Engineer: What surface does the binder cover?

Analyst: A patch of strands, an adjoining loop and part of a helix on a nuclear transport factor 2 family protein from a Rhodospirillaceae bacterium. All structures and binding outcomes here are predicted by a model, not measured.

Engineer: The target sequence is: MSDNKFKMVDGLDQPVSDYLAIMQCLNQYCHVVDRGSVEQIVAMFTDDAVLLTTYQNNDGFGGKFEGRAAIRTWYEDYDRDVRAGRRHRRHKISVPFITIDGETATSVCYLDSSTVLESANTLQVSSGRYDDKLVKSDGTWLFQERVINIHHVHQVEAFDELG

The starting antibody Fv, numbered sequentially along each chain, is: VH: QVQLQQPGSELVRPGASVKLSCKASGYDIDSFSLHWVKQRPGQGLEWIGNIISFLDYINYNEKFKRKATLTVDTSSNTAYMELSSLTSEDSAVYFCTVFNRGYWGQGTSVTVSS VL: DVVMTQTPLSLPVSLGDQASISCRSSQSLLHIDGISLRHWYLQKPGQSPKLLIYKITERASGVPDRFSGSGSGTDFTLKISRVEAEDLGVYFCSQFNELPITFGGGTKLEIK

Here is the predicted structure of the unmutated complex.
């Protein structure tokens, strides 16, 4: 269990269109979490999905949220507490490592995000990882499980008036 | 209603071990990180560690890394902290808590005496 | 470890007075997603701590509006605009931004 957790793969053995659709799903989440509605974010999850969030460097004030109703509440709190008072929100992901088995898949990618805090005019950057389980439902890949694992958060010096 | 139930007191001998329980009701214990805090009489609060059972992560304050062992039994919805090699310095009240929800147990008073 | 320095250690008051308690962290703390994880607790004798203020300024459920929190950087303050008998006890500040989690040494709010 604890030894060598990464399993190598030999290329792509599933339809390329499924890999691209999953990558588009991951990319779309980044844009929706930056500038979309809570309902658009929640629509990317299955009805019985699980969201797990943790902040490794800062005590893991996250949790486990089961079902769309609990997930919606988490994103409503995020919208109110984290999105408010910020500009230029950007979620950026690495090229994901995807494994597909028919109509289910897993994906791992790194996350780098940044935002400008309006009140202090400072840049906040964070880094972490998304570990995902996805299912294909009616031709669309949805999150069955998303683990948001934030490793580091840094706040850097404010922009001066020269931009 | 959410409760974290802890036994009221434990009397133990120096050099022995004790396993303190924290039984959750009203929520699933694997839904949030569970923390343990020590308070000696007339003194402040010390964080011992936490267990994030849904990710199998455990963090310890370095001061307690050789003293405390944290576990969770999800089938009984109960968290445990074992304190080993007890000395008079370990006499204190020990709380379990879910900080981000404000859930606190009432604390277990551990007395180490000969 | 982040040291939380709380002053005063003892704060004698008359009922109806204003009270102010300060807490200073030994270093500037980074915010998770812009959220400061600095909180205030009240502990009465024989009881567990109770959350009063979270994220520097937010009152916990059921906490009267005579309690307010403020601060930035390393300095954080809890104010009670009009002390009542039920407010007596020991107040602790805390930080959850970095492990290990640390607490201030406490301020005893007591009658003169």
């Amino acid at each position: 269990m604890s030894d060598n957790k990464f399993k190598m793969v030999d290329g792509l053995d599933q339809p390329v269109s499924d890999y691209l659709a999953i990558m588009q799903c991951l990319n779309q989440y980044c844009h929706v979490v930056d500038r979309g509605s809570v309902e658009q974010i929640v629509a990317m999850f299955t009805d019985d999905a699980v969201l797990l969030t943790t902040y490794q460097n800062n005590d893991g004030f996250g949790g486990k949220f089961e079902g769309r109703a609990a997930i919606r509440t988490w994103y409503e709190d995020y919208d109110r507490d984290v999105r408010a008072g910020r500009r230029h929100r950007r979620h950026k992901i690495s090229v994901p490592f995807i494994t597909i088995d028919g109509e289910t898949a897993t994906s791992v990618c790194y996350l780098d995000s940044s935002t400008v805090l309006e009140s202090a005019n400072t840049l906040q950057v964070s880094s972490g990882r998304y570990d995902d389980k996805l299912v294909k439902s009616d031709g669309t890949w949805l999150f069955q499980e998303r683990v948001i694992n934030i490793h580091h958060v840094h706040q850097v010096e404010a922009f001066d008036e020269l931009g | 209603q959410v409760q974290l139930q802890q036994p009221g007191s434990e009397l133990v001998r120096p050099g022995a071990s004790v396993k303190l329980s924290c039984k959750a009701s009203g929520y699933d214990i694997d839904s949030f990180s569970l923390h343990w805090v020590k308070q000696r009489p007339g003194q402040g609060l010390e964080w011992i560690g936490n267990i994030i059972s849904f990710l199998d992560y455990i963090n310890y304050n370095e001061k307690f890394k050789r003293k405390a062992t944290l576990t969770v039994d999800t089938s009984s919805n109960t968290a445990y902290m074992e304190l080993s090699s007890l000395t008079s310095e370990d006499s204190a009240v020990y709380f379990c808590t879910v900080f981000n929800r404000g859930y606190w147990g009432q604390g277990t008073s551990v007395t180490v005496s000969s | 470890d982040v040291v939380m320095t709380q002053t005063p250690l003892s704060l004698p008051v008359s009922l109806g007075d204003q009270a102010s308690i300060s807490c200073r962290s030994s270093q500037s703390l980074l915010h998770i997603d812009g959220i400061s994880l600095r909180h205030w607790y009240l502990q009465k004798p024989g009881q567990s701590p109770k959350l009063l203020i979270y994220k520097i300024t937010e009152r916990a459920s059921g906490v009267p509006d005579r309690f307010s929190g403020s601060g930035s950087g390393t300095d954080f303050t809890l104010k009670i605009s009009r002390v009542e008998a039920e407010d007596l006890g020991v107040y602790f500040c805390s930080q959850f931004n970095e492990l290990p989690i640390t607490f201030g040494g406490g301020t005893k709010l007591e009658i003169k």

What does VH serine 31 to isoleucine do?

Analyst: It scores below the start. Neither design is placed reliably on the target, so contacts cannot explain why.

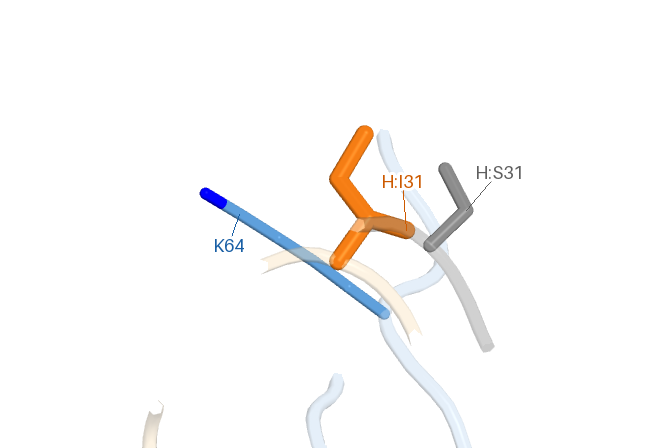
VH serine 31 to isoleucine near target Lys64, with the old side chain gray, the new orange and target residues blue. Each close-up shows one of several predicted models, with close polar atoms joined by dashes; the description keeps to bonds found in a majority of the models.

Engineer: And VL leucine 99 to serine?

Analyst: That is computed to be unfavorable. The side chain becomes small and polar, with no dependable pose to interpret.

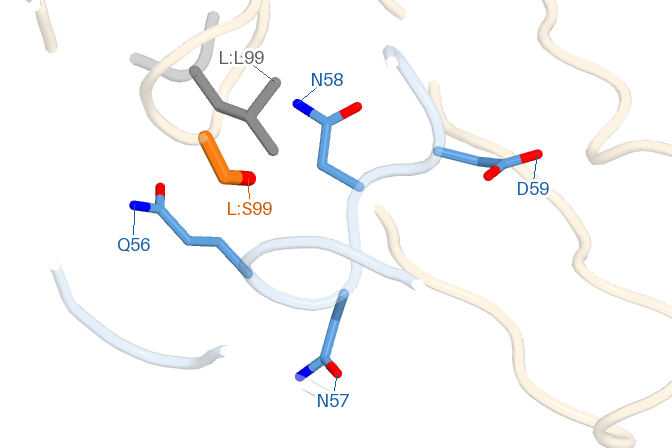
VL leucine 99 to serine, with target Gln56 through Asp59.

Engineer: VH phenylalanine 54 to leucine?

Analyst: Removing the ring scores below the start, which remains the current lead. The binding position is still uncertain.

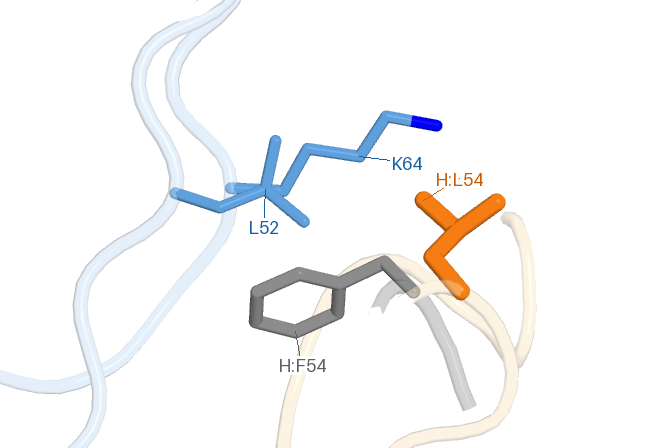
VH phenylalanine 54 to leucine near target Leu52 and Lys64, with the old binder overlaid on the new pose.

Engineer: What about VL isoleucine 32 to histidine?

Analyst: It scores about level and is not kept. A pose does emerge, with histidine against target Tyr55, Ile150 and Val153 and hydrogen-bonded to Ser126, but without a predicted advantage.

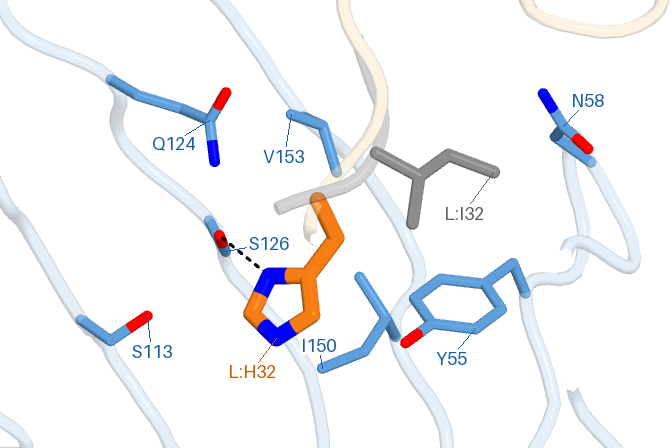
VL isoleucine 32 to histidine among target Tyr55, Ser126, Ile150 and Val153.

Engineer: Next door, VL histidine 31 to phenylalanine?

Analyst: This scores above the start and becomes the current lead. It has a defined pose, though the ring only grazes target Gln124, Val153 and Gln155, which hardly explains the gain.

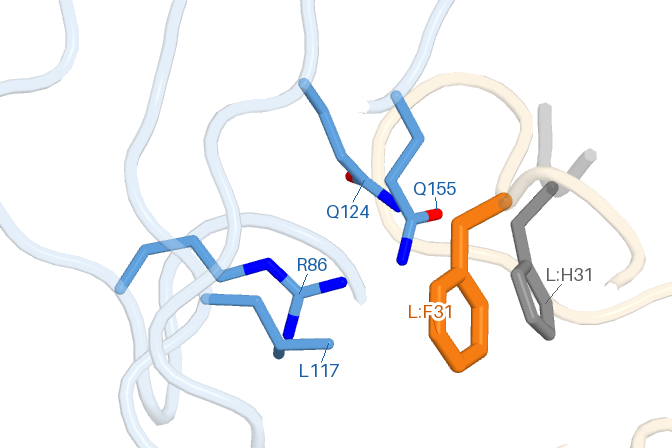
VL histidine 31 to phenylalanine near target Gln124 and Gln155.

Engineer: Then VL leucine 30 to valine?

Analyst: It is computed to be strongly unfavorable. Leucine lies against target Val153, His154 and Gln155, and with valine the pose becomes uncertain. The shorter side chain may not reach that surface.

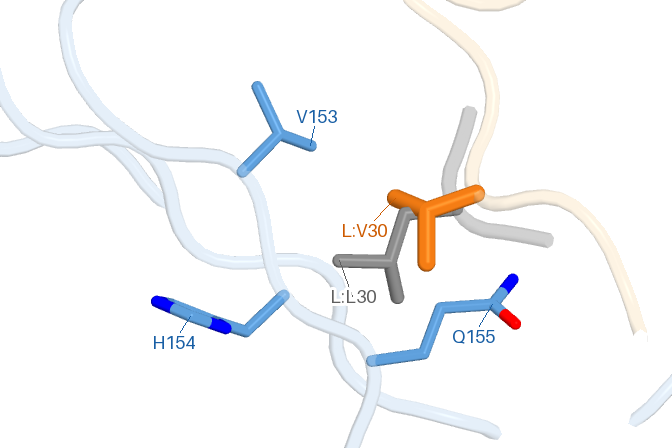
VL leucine 30 to valine beside target Val153, His154 and Gln155.

Engineer: VL phenylalanine 31 to threonine?

Analyst: That scores far below the current lead. The defined pose disappears, suggesting that the ring matters more than its light contacts imply.

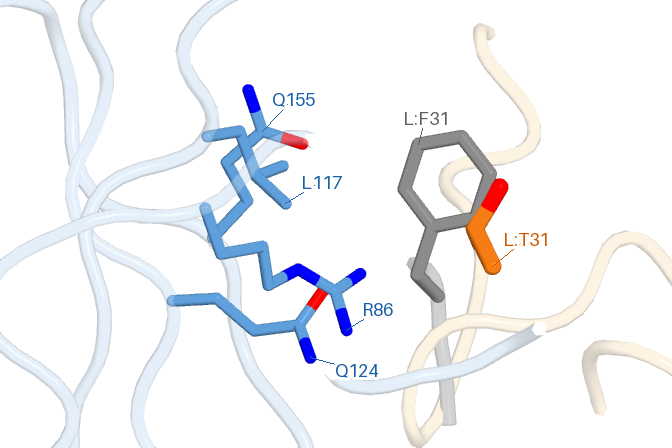
VL phenylalanine 31 to threonine near target Gln124 and Gln155.

Engineer: How does VH asparagine 100 to glutamine fare?

Analyst: It is computed to be roughly neutral, so asparagine stays. Glutamine still rests on target Gly60 and adds Phe61, but loses the hydrogen bond to the Gly60 backbone, while VL Leu30 leaves target Val153. These changes may cancel.

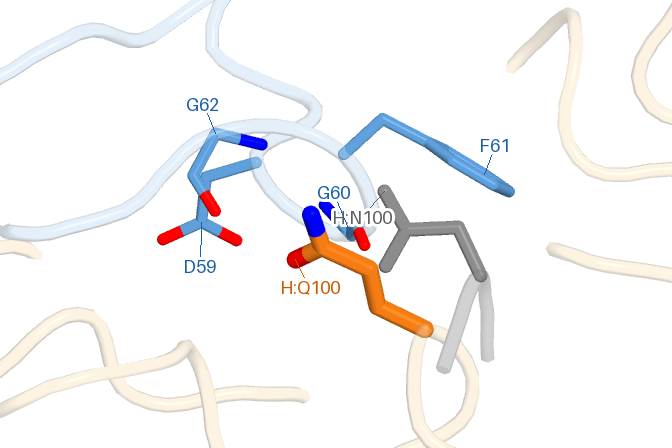
VH asparagine 100 to glutamine beside target Gly60 and Phe61.

Engineer: What about VL isoleucine 32 to tyrosine with VL aspartate 33 to alanine?

Analyst: The pair scores far above the current lead and is carried forward. Isoleucine touches target Tyr55 and Val153, whereas tyrosine nestles among Tyr55, Phe61, Val82, Ser126 and Ile150, its backbone hydrogen-bonding to Gln56. Alanine gives up aspartate's packing and hydrogen bond with target Tyr55, keeps Val82, and bonds through its backbone to Arg86 and Gln124. VL Phe31 also settles onto target Tyr55 and Gln56. A large ring with a small neighbor plausibly suits this mostly hydrophobic patch, but neither substitution can take sole credit.

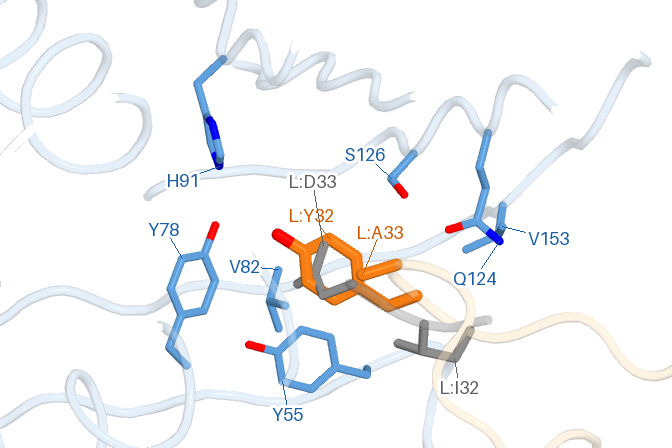
VL isoleucine 32 to tyrosine and aspartate 33 to alanine among target Tyr55, Val82, Gln124 and Ser126.

Engineer: From there, VL phenylalanine 31 to glutamate?

Analyst: This step is computed to be highly unfavorable. Packing against target Tyr55, Gln56 and Gly60 and a backbone hydrogen bond to Gln124 give way to glancing contacts, and some VH contacts go too. Like threonine, glutamate probably cannot replace a broad nonpolar face.

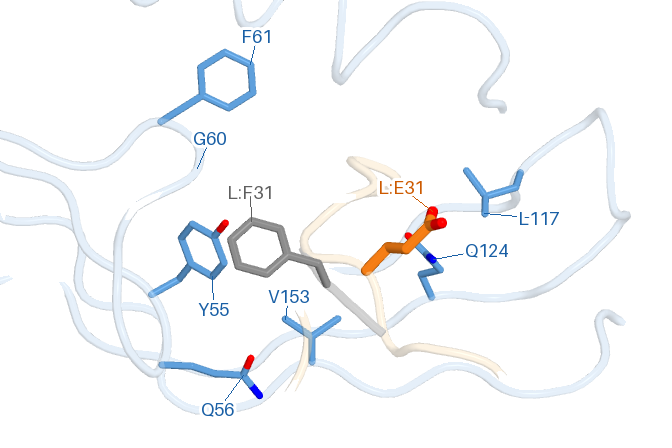
VL phenylalanine 31 to glutamate near target Tyr55, Gln56, Gly60 and Gln124.

Engineer: VL isoleucine 35 to serine?

Analyst: It scores far below the current lead. Isoleucine leans on target Phe61, while serine finds no lasting partner, and VH contacts with target Lys64 and Phe65 vanish. That hydrophobic support may help seat the whole Fv.

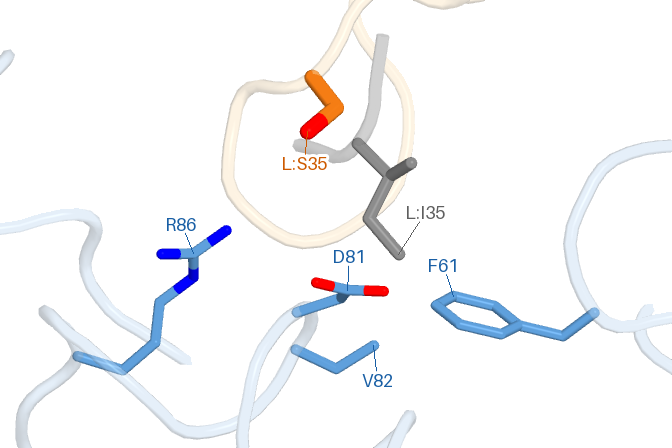
VL isoleucine 35 to serine near target Phe61 and Val82.

Engineer: Suppose VH phenylalanine 54 to tyrosine, asparagine 100 to glutamine and arginine 101 to lysine come with VL phenylalanine 96 to asparagine?

Analyst: Together they are computed to be favorable, and all enter the current lead. VH Tyr54 keeps the ring's packing against target Leu52, Gly63 and Lys64 and adds hydrogen bonds to the Thr53 and Gly63 backbone. VH Gln100 bonds to the backbone of target Gly62 instead of Gly60, and through its own backbone to Asp59. VH Lys101 loses arginine's faint contact with target Gly62 and Phe65. VL Asn96 retains a backbone bond to target Asn58 and adds a hydrogen bond to Asp59. The added polar pairing may explain the gain, though individual contributions are unresolved.

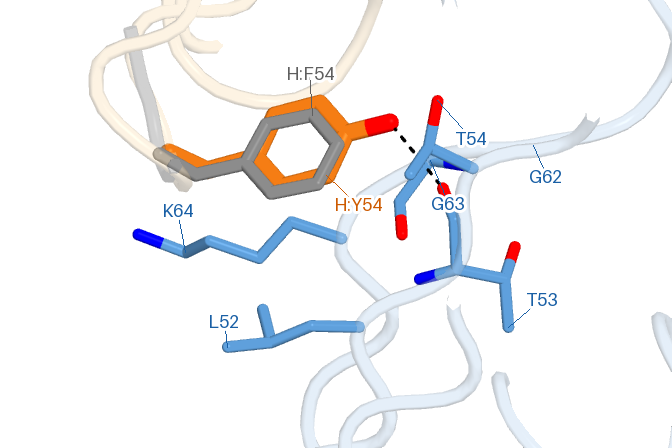
VH phenylalanine 54 to tyrosine among target Leu52, Thr53, Gly63 and Lys64.

Engineer: VH isoleucine 52 to arginine with VL isoleucine 35 to valine?

Analyst: That combination scores far below the current lead. Arginine trades packing against target Asn57 for a salt bridge to Asp59 and hydrogen bonds to Thr54 and the Thr53 backbone, while valine keeps Phe61. However, VH Tyr54 loses its bond to target Thr53, and VH Gln100 its bond to target Asp59. Arginine may compete for their partners, though valine could share the blame.

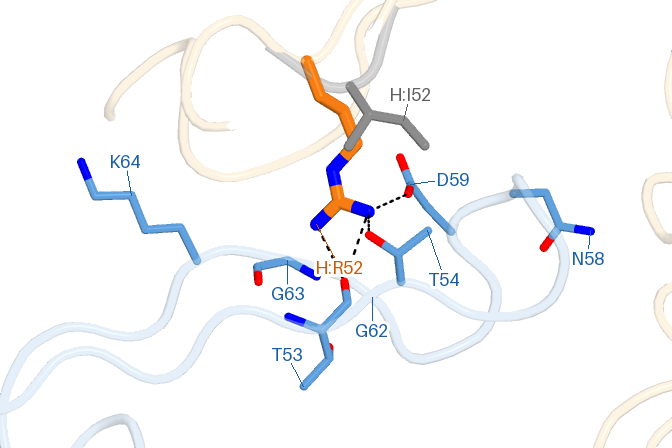
VH isoleucine 52 to arginine near target Thr53, Thr54 and Asp59.

Engineer: And VL leucine 37 to tyrosine with VL lysine 55 to glutamate?

Analyst: The step is computed to be unfavorable. Tyrosine touches target Gly60 as leucine does, but lysine's salt bridge to target Asp81 is lost, along with VL contacts to target Gln56. Placing an acid near an acid is a plausible cause, though it is not isolated.

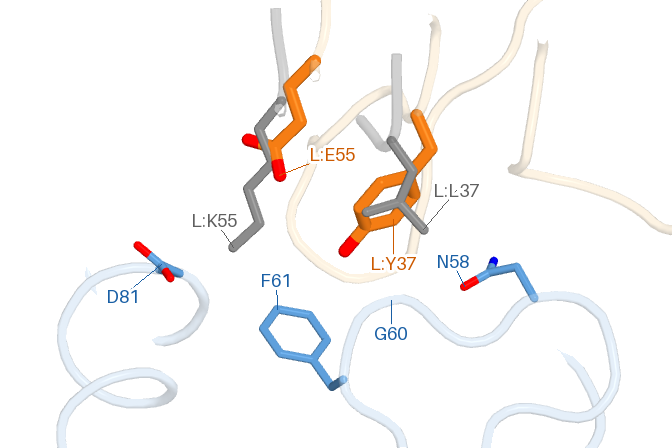
VL leucine 37 to tyrosine and lysine 55 to glutamate near target Gly60 and Asp81.

Engineer: What of VH tyrosine 57 to lysine and phenylalanine 99 to isoleucine, plus VL alanine 33 to phenylalanine and isoleucine 35 to valine?

Analyst: The set scores far below the current lead. VH Lys57 only brushes target Thr54 and Gln56, losing tyrosine's hydrogen bond to Asn149. VH Ile99 loses contact with target Asp59, and VL Val35 with target Phe61. VL Phe33 adds packing against target Tyr55 and Phe61 but forfeits its backbone bonds to Arg86 and Gln124. Any of these losses could contribute.

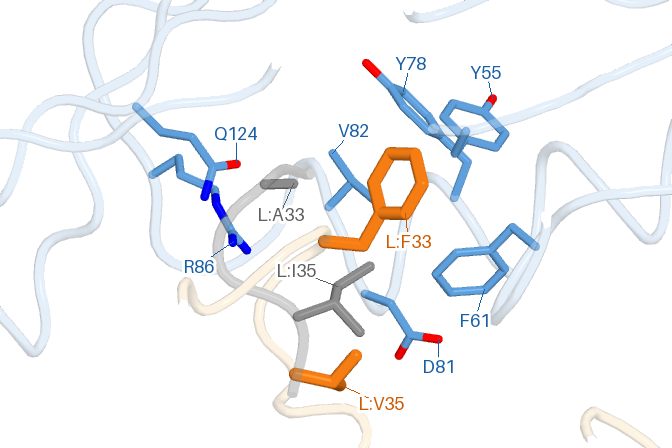
VL alanine 33 to phenylalanine and isoleucine 35 to valine among target Tyr55, Phe61, Arg86 and Gln124.

Engineer: Which design comes out best?

Analyst: The one carrying VH Tyr54, Gln100 and Lys101 with VL Phe31, Tyr32, Ala33 and Asn96. It scores far above the start, with a confidently predicted interface. Its sequence is: VH: QVQLQQPGSELVRPGASVKLSCKASGYDIDSFSLHWVKQRPGQGLEWIGNIISYLDYINYNEKFKRKATLTVDTSSNTAYMELSSLTSEDSAVYFCTVFQKGYWGQGTSVTVSS VL: DVVMTQTPLSLPVSLGDQASISCRSSQSLLFYAGISLRHWYLQKPGQSPKLLIYKITERASGVPDRFSGSGSGTDFTLKISRVEAEDLGVYFCSQNNELPITFGGGTKLEIK

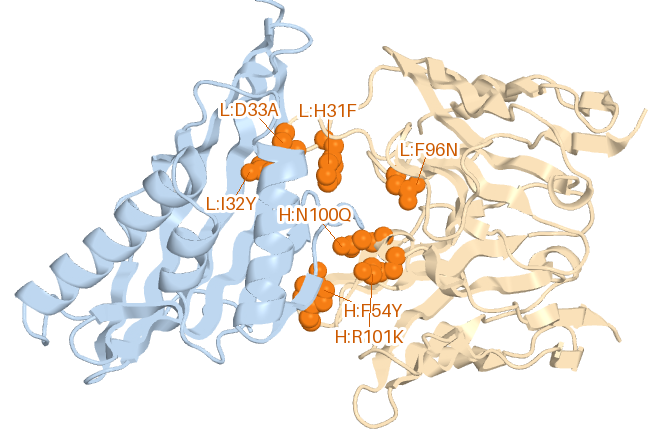
The final complex, with the target pale blue, the binder pale orange and side chains that differ from the start as orange spheres.

Engineer: So what does this target want from a binder?

Analyst: The predictions favor a hydrophobic VL loop over target Tyr55, Phe61 and Val82, with rings at VL 31 and 32, a small residue at 33, and leucine 30 and isoleucine 35 flanking them. Along target Asn58 to Gly62, they favor neutral hydrogen-bonding partners such as VH Gln100 and VL Asn96, with VH Phe99 alongside. On the strands, VH Tyr54 and Tyr57 combine packing with hydrogen bonds, while VL Lys55 offers a positive charge to target Asp81 on the helix. Several of these preferences rest on grouped substitutions. The predictions argue against shrinking VL 30 or 35 or making VL 31 polar and, less certainly, against bulk at VL 33, an acid at VL 55 or arginine at VH 52.